User: How does this antibody Fv sit on its target, a bacterial muconolactone isomerase domain-containing protein?

Starting design: VH: QVQLVQSGAEVKKPGSSVKVSCKASGGTDDPYAISWVRQAPGQGLEWMGWIIVISGLANYAQKFQGRVIITADESSNTAYMELNSLKSEDTAVYYCAKLVPVGDDDNPLFRVYALGIWGQGTMVTVSS VL: DIVLTQTPLSLPVSLGDQASISCRSSQSLQDSNGNAVLHWYLQKPGQSPKLLIYKTSNRASGVPDRFSGSGSGTDFTLKISRVEAEDLGVYFCSQETRTREYTFGAGTKLELK

Target: MILLGISKYPMQSAKEVAKRVMEIPRLPDNIKGKGNYAYTTKEGSVGLVIYEFDSSKADEAIEQINGAYWRFYDVPGLSYELIHCSKARDAAKRFLELS

Folding the sequences together gives this model.
């Protein structure tokens, strides 16, 4: 199962983000990071992470990822989204089966 | 370049307390953590705990819970380790070390740290 | 509660020898990305420890390429291809848990025969 994490924060919050990062445990061994990308806009930093985990343990993995992102909830100007994704090929297969 | 300078050697009696200081110099605008590690004569390294200097959040090794107090003064970039109820077994060199992120991945949820910068050590001798 | 067991505890060598030091963990140190969070430190006589190898196989800044680390799961090795006098001292393996807790092996003293 694949989860896309998107985080955004203004650059004036970067020090507070760095502080909180030091306080947060690493994610458990059952969750893989499959991509880690960042870019900068006029409004600040944008982080993109792809998480992969066994679908039989998805509820636990999603709770752990969301719990980690929640530790930033009151950082000024920070927002995040966690989005369930499929590989494009698997999504296309489902379309063909529905047709 | 960050450097860690510790307070001088101390001789203590059993039952007393010691407070060792660790001053970071070299400019550190970024948040950082200081870990404390001790080494008895001729022995290995033993992790005691760390503190995030800007927040004052500390984490202690279970062995030292209740005996050690780790504190910091952000304005002076100084961390402190206080060990109470000293015993002869507490005779050791006490090191401070800065936690440094290691590796190329900057995702905070997978970030790994190491003890990358060490102070010179402070000898604490506990004898009657 | 992770225990790191180093062998040997003392390693007598001649200069120019290859040296190999083992560190075994009581639990797997493998992370979800295939990396193992095992570090190596060198403490030269009369000095503070210094970071040598991080995350199993990565040399810290300024560490010569005659040092190499390897391993996975529970079994890790530090190798020195040609021992020099400046390499003498005590080598410690160390691990960081996901909650930022640290343990050290007992150390391996690399010393002249």

Expert: With each chain numbered sequentially, heavy Leu109 and Phe110 in CDR-H3 settle against target Leu27 and Tyr51. CDR-H1 and CDR-H2 lie along the helix bearing target Lys19, Met22 and Glu23, while the light chain holds the loop around target Arg26. All structures and outcomes here are computed predictions, with no binding measured.

User: Rate heavy Asn107Ser: helps, hurts, or neutral?

Expert: It is predicted to help. This CDR-H3 position keeps touching target Asn36 and lets go of Val49, which hardly explains the gain. Light Arg100 also sits clear of target Arg26, perhaps easing repulsion. The replacement stays.

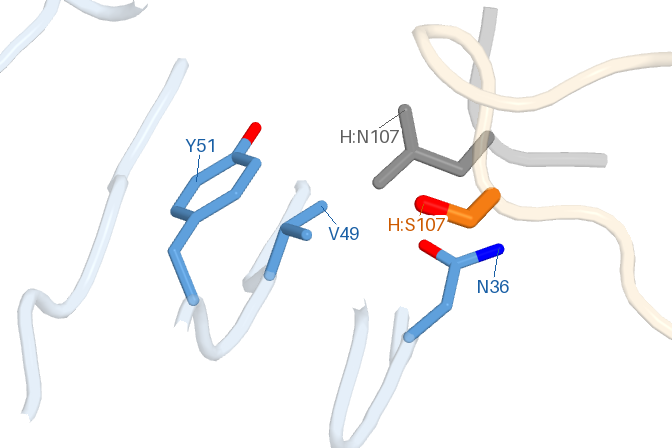
Heavy Asn107Ser, with the old side chain gray, the new one orange, and target Asn36, Val49 and Tyr51 blue. Here and below, any dashes link polar atoms that lie close in one sampled model; the discussion ignores those that don't recur across predictions.

User: Could heavy Ile52Ala, Ser107Pro and Phe110Trp with light Ser32Arg weaken the interaction?

Expert: Yes, weaker binding is predicted. Heavy Trp110 adds a hydrogen bond to the target Leu27 backbone, but heavy Ala52 loses target Met22, and light Arg32 gives up hydrogen bonds to target Asp29 and Ile31. Heavy Pro107 shifts to target Gly33 and Val49. No single replacement can be blamed.

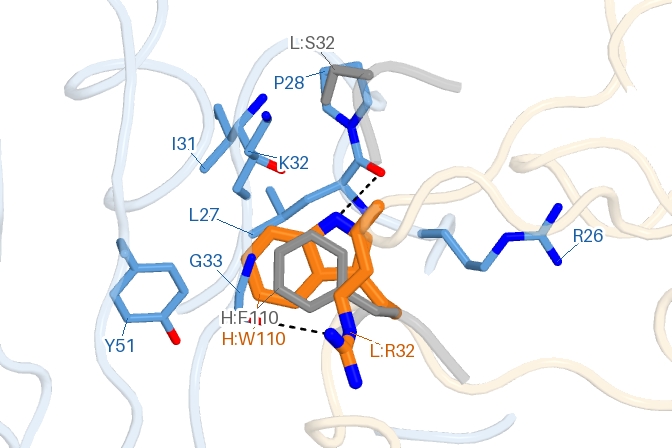
Heavy Phe110Trp and light Ser32Arg near target Leu27, Ile31, Lys32 and Tyr51.

User: Claim: the heavy Arg111Glu mutant binds better than the best design so far. Agree or disagree?

Expert: Disagree; it is predicted to bind worse. Both side chains only graze the target. The cost may be indirect, since light Arg100 again approaches the like-charged target Arg26 and heavy Pro31 loses target Lys15.

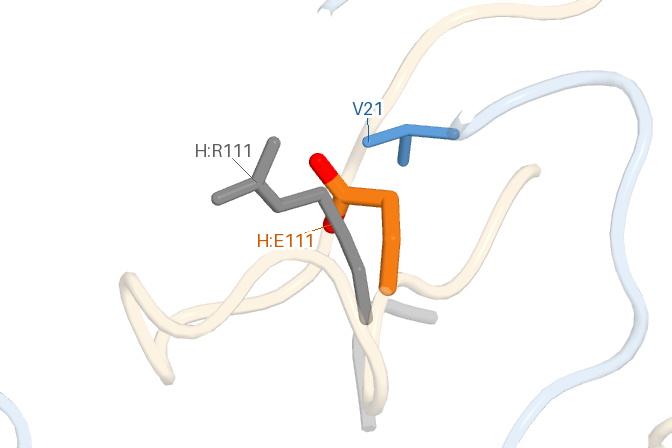
Heavy Arg111Glu beside target Val21.

User: Is heavy Phe110Leu an upgrade over the best design so far?

Expert: Yes, a predicted upgrade, and it carries forward. Leucine keeps target Leu27 and Tyr51 while releasing Ile31, Lys32 and Gly33. Neighboring heavy Leu109 trades target Ala68 for Phe72, suggesting that the smaller hydrophobic side chain lets the loop seat better.

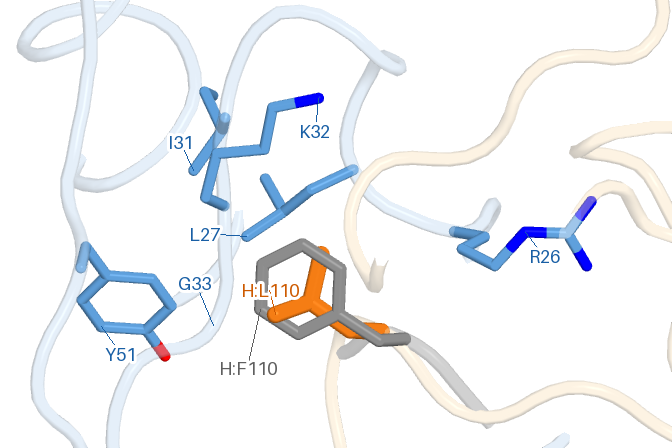
Heavy Phe110Leu among target Leu27, Ile31, Lys32, Gly33 and Tyr51.

User: What would you anticipate from heavy Leu57Phe?

Expert: Essentially no change in predicted binding, so leucine stays. Either CDR-H2 side chain rests against target Glu23, and the ring finds no additional partner.

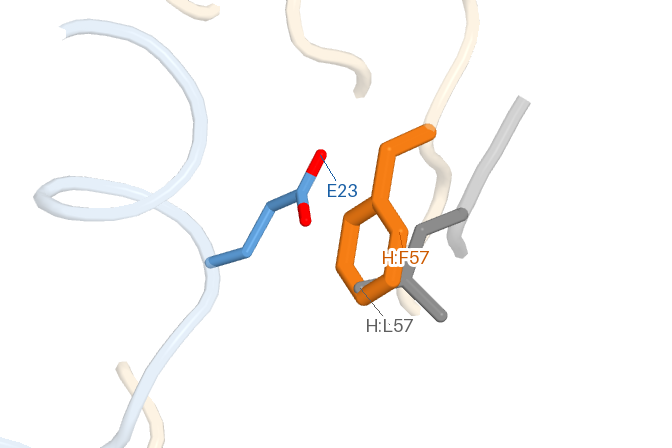
Heavy Leu57Phe next to target Glu23.

User: Rate heavy Ile54Gln and Leu57Phe with light Gly34Asp and Asn35Gly: helps, hurts, or neutral?

Expert: The set helps in the prediction, and all four are kept. Heavy Gln54 still leans on target Lys19 and adds a backbone hydrogen bond to it, while heavy Phe57 stays on target Glu23. Neither light position holds a lasting contact, but nearby light Gln30 gains hydrogen bonds to target Arg26 and Leu27, so CDR-L1 may settle differently. The credit belongs to the group.

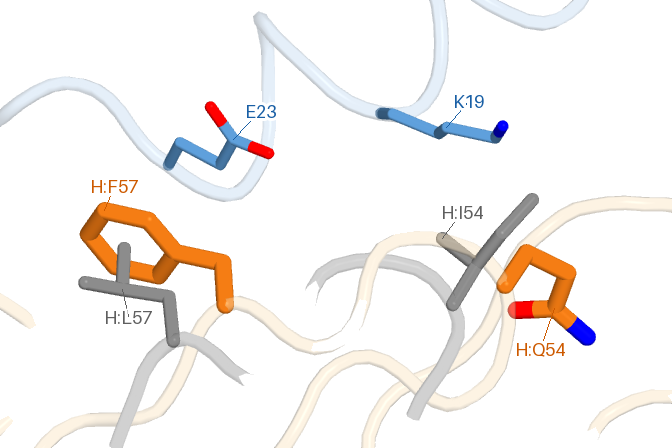
Heavy Ile54Gln and Leu57Phe alongside target Lys19 and Glu23.

User: Claim: heavy Asp106Gln with light Gln30Arg, Val37Tyr and Arg98Glu beats the best design so far. Agree or disagree?

Expert: Disagree; predicted binding is far worse. Light Arg30 loses the hydrogen bonds to target Arg26 and Leu27, and light Glu98 loses contact with target Leu27 and Pro28. That looser hold on the loop probably outweighs heavy Gln106 bonding to target Asn36 and light Tyr37 meeting target Arg26.

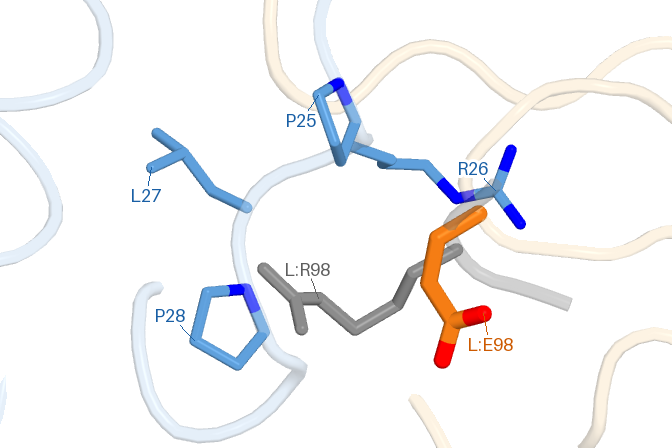
Light Arg98Glu with target Pro25, Arg26, Leu27 and Pro28.

User: Is heavy Gln54Asp, Leu110Gln and Arg111Glu plus light Gln30Val an upgrade?

Expert: No, it is a predicted downgrade. Heavy Asp54 leaves target Lys19 for a salt bridge with Lys15, and polar heavy Gln110 loses target Tyr51. Heavy Glu111 and light Val30 both forfeit hydrogen bonds to target Arg26. Any of these may contribute.

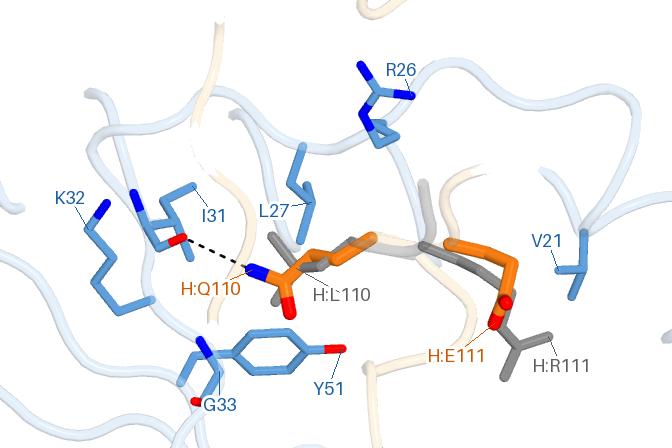
Heavy Leu110Gln and Arg111Glu near target Arg26, Leu27, Ile31 and Tyr51.

User: What outcome would you expect from heavy Ile52Ser?

Expert: A decline in predicted binding. Isoleucine in CDR-H2 covers target Met22 and Glu23, whereas serine only brushes Glu23. It is probably too short and polar to shelter the methionine.

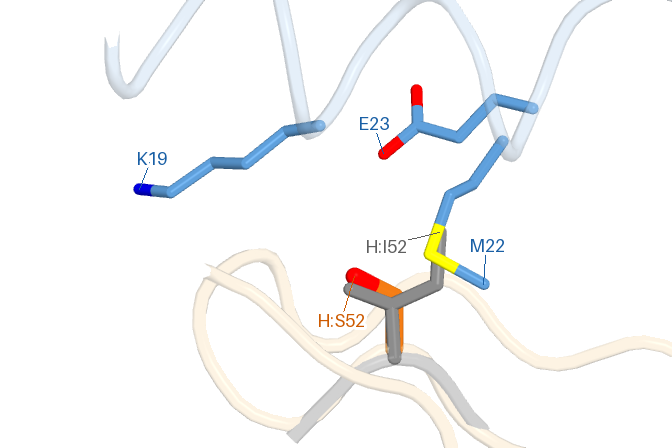
Heavy Ile52Ser facing target Lys19, Met22 and Glu23.

User: How do you rate heavy Gln54Ile and Pro108Phe with light Gln30Ser and Asn33Asp?

Expert: This mutant is predicted to hurt badly. Heavy Phe108 keeps target Val21 and reaches Tyr69 and Phe72, but heavy Leu109 loses that same phenylalanine. Heavy Ile54, light Ser30 and light Asp33 drop hydrogen bonds to target Lys19, Leu27 and Gly33, respectively. Losing proline's rigidity may also matter, though nothing isolates it.

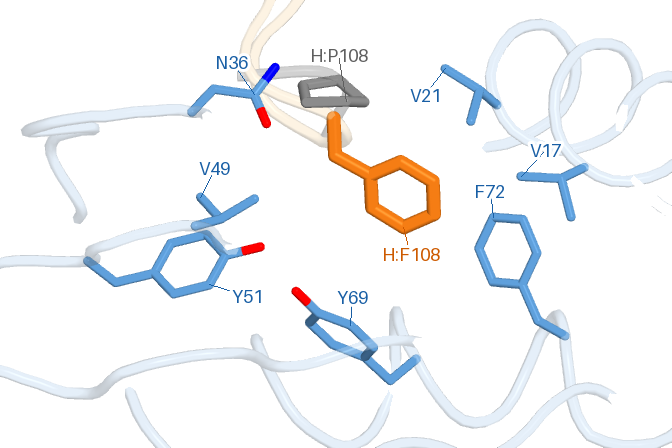
Heavy Pro108Phe among target Val21, Tyr51, Tyr69 and Phe72.

User: Could heavy Ile52Leu weaken the interaction?

Expert: Unlikely; it is expected to stay similar, and isoleucine is retained. Leucine preserves the contacts with target Met22 and Glu23 and adds Lys19, so comparable hydrophobic bulk seems sufficient.

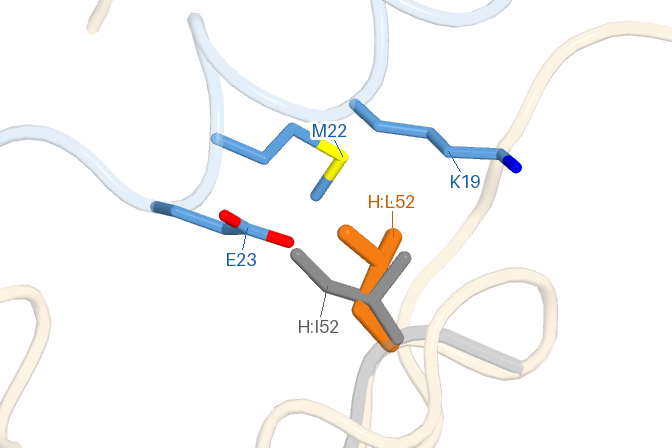
Heavy Ile52Leu beside target Lys19, Met22 and Glu23.

User: Claim: heavy Ser55Tyr, Ser107Lys and Leu110Gln with light Asp31Ala makes a better binder. Agree or disagree?

Expert: Disagree; it is modelled as far worse. Heavy Tyr55 loses serine's hydrogen bond to target Glu23, and light Ala31 loses one to target Asp29. Heavy Lys107 and Gln110 bond to the target backbone but leave target Val49 and Tyr51, plausibly a poor exchange for nonpolar contact.

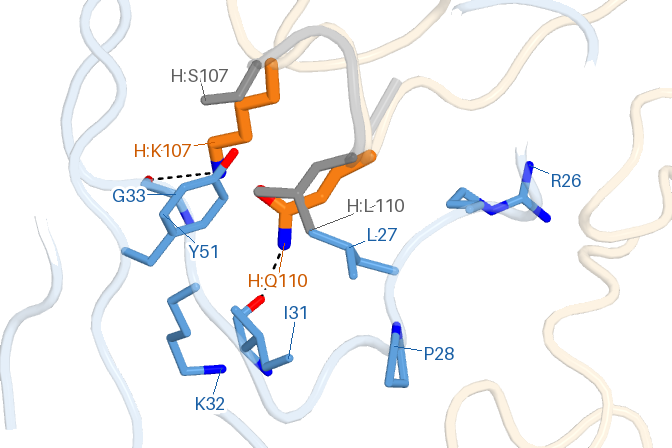
Heavy Leu110Gln and Ser107Lys near target Leu27, Ile31, Gly33 and Tyr51.

User: Is heavy Ser107Tyr an upgrade over the best design so far?

Expert: No, it is a predicted sideways move, so serine stays. Tyrosine leaves target Val49 and hydrogen-bonds to the backbone of target Gly33 and Gly35. Meanwhile heavy Leu110 loses target Tyr51, and some hydrogen bonds to target Arg26 disappear, perhaps cancelling the gain.

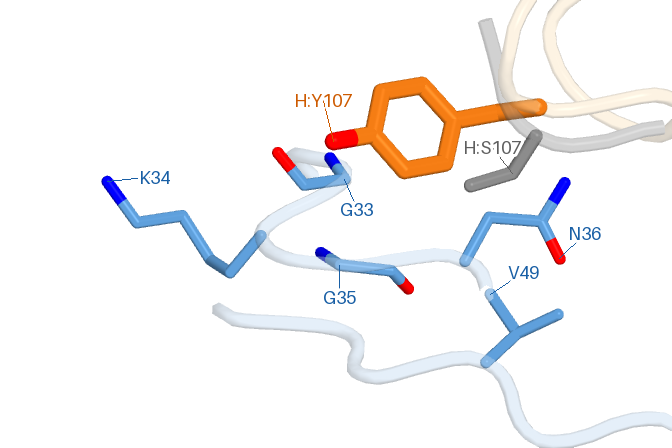
Heavy Ser107Tyr with target Gly33, Lys34, Gly35, Asn36 and Val49.

User: What would you anticipate from light Arg100Gly?

Expert: A predicted decline. This CDR-L3 arginine lies against target Met22 and hydrogen-bonds to the target Ile24 backbone. Glycine, lacking a side chain, keeps neither contact, which likely explains the drop.

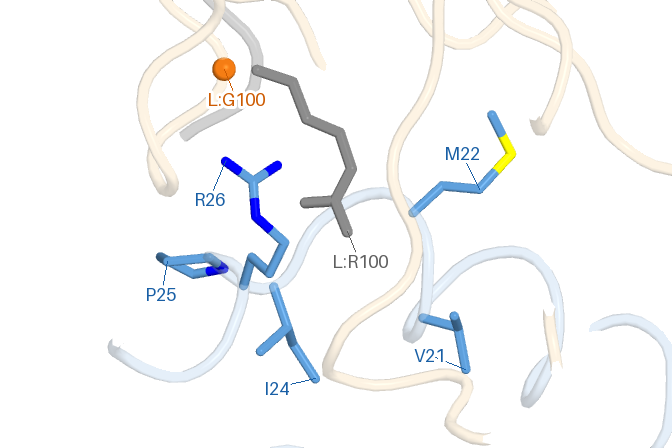
Light Arg100Gly near target Met22, Ile24 and Arg26.

User: Rate heavy Asp29Ser: helps, hurts, or neutral?

Expert: Neutral in the prediction, and it is not kept. The CDR-H1 aspartate only skims target Lys15 and serine has no lasting partner, so little seems at stake.

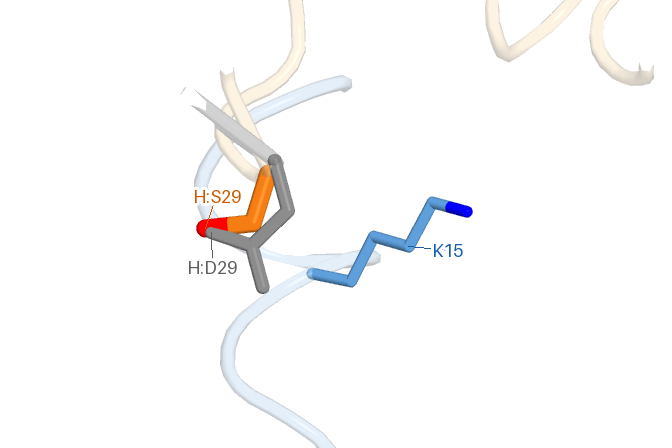
Heavy Asp29Ser beside target Lys15.

User: Could heavy Arg111Gly weaken the interaction?

Expert: Yes, the prediction is weaker binding. This position's backbone hydrogen bond to target Arg26 goes, heavy Pro108 loses target Val21, and heavy Leu109 loses target Leu27. Glycine's flexibility may unsettle CDR-H3.

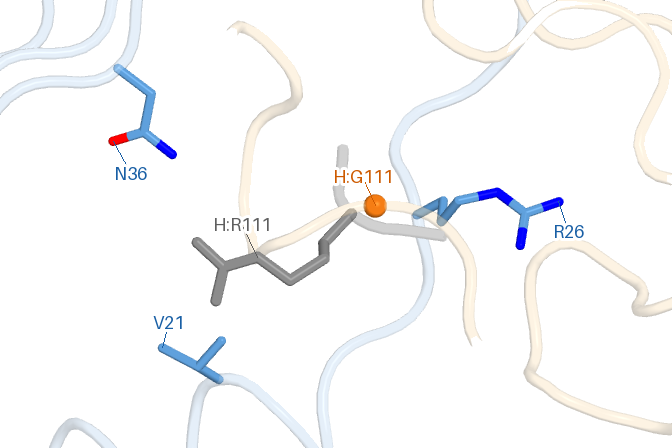
Heavy Arg111Gly with target Val21, Arg26 and Asn36.

User: Which design is best overall?

Expert: The mutant combining heavy Ile54Gln, Leu57Phe, Asn107Ser and Phe110Leu with light Gly34Asp and Asn35Gly, which is predicted to bind far better than the starting design.

Final design: VH: QVQLVQSGAEVKKPGSSVKVSCKASGGTDDPYAISWVRQAPGQGLEWMGWIIVQSGFANYAQKFQGRVIITADESSNTAYMELNSLKSEDTAVYYCAKLVPVGDDDSPLLRVYALGIWGQGTMVTVSS VL: DIVLTQTPLSLPVSLGDQASISCRSSQSLQDSNDGAVLHWYLQKPGQSPKLLIYKTSNRASGVPDRFSGSGSGTDFTLKISRVEAEDLGVYFCSQETRTREYTFGAGTKLELK

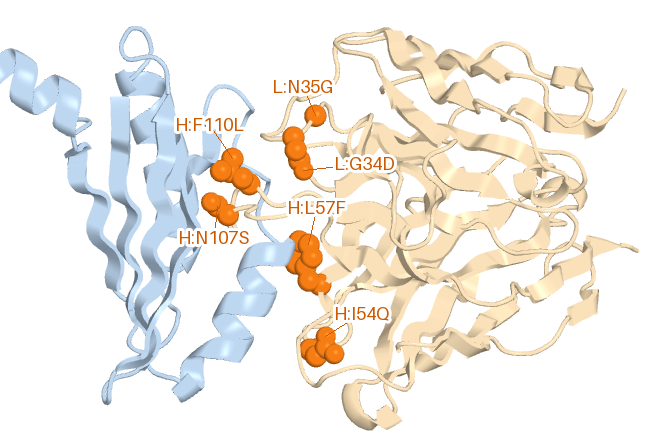
The whole final complex, with the target pale blue, the binder pale orange, and side chains that differ from the start as orange spheres.

User: What does this target want from a binder?

Expert: The predictions favor a hydrophobic CDR-H3 tip, with heavy Pro108, Leu109 and Leu110 against target Val21, Leu27, Tyr51, Tyr69 and Phe72, and heavy Arg111 apparently supporting the loop. Heavy position 107 accepts serine or tyrosine. On the helix, they favor isoleucine or leucine at heavy 52 over target Met22, with polar heavy Gln54 and Ser55 by target Lys19 and Glu23.

Around target Arg26, they favor keeping the salt bridge from light Glu96 and the hydrogen bonds from light Gln30, Arg98 and Arg100, though only Arg100 is changed alone.

They disfavor serine at heavy 52, glutamate or glycine at heavy 111, and glycine at light 100. Glutamine at heavy 110 and phenylalanine at heavy 108 are suspect too, but appear only in combinations. New contacts tend not to improve predicted binding when they come at the expense of the hydrophobic tip or the hold on the target's Arg26 loop.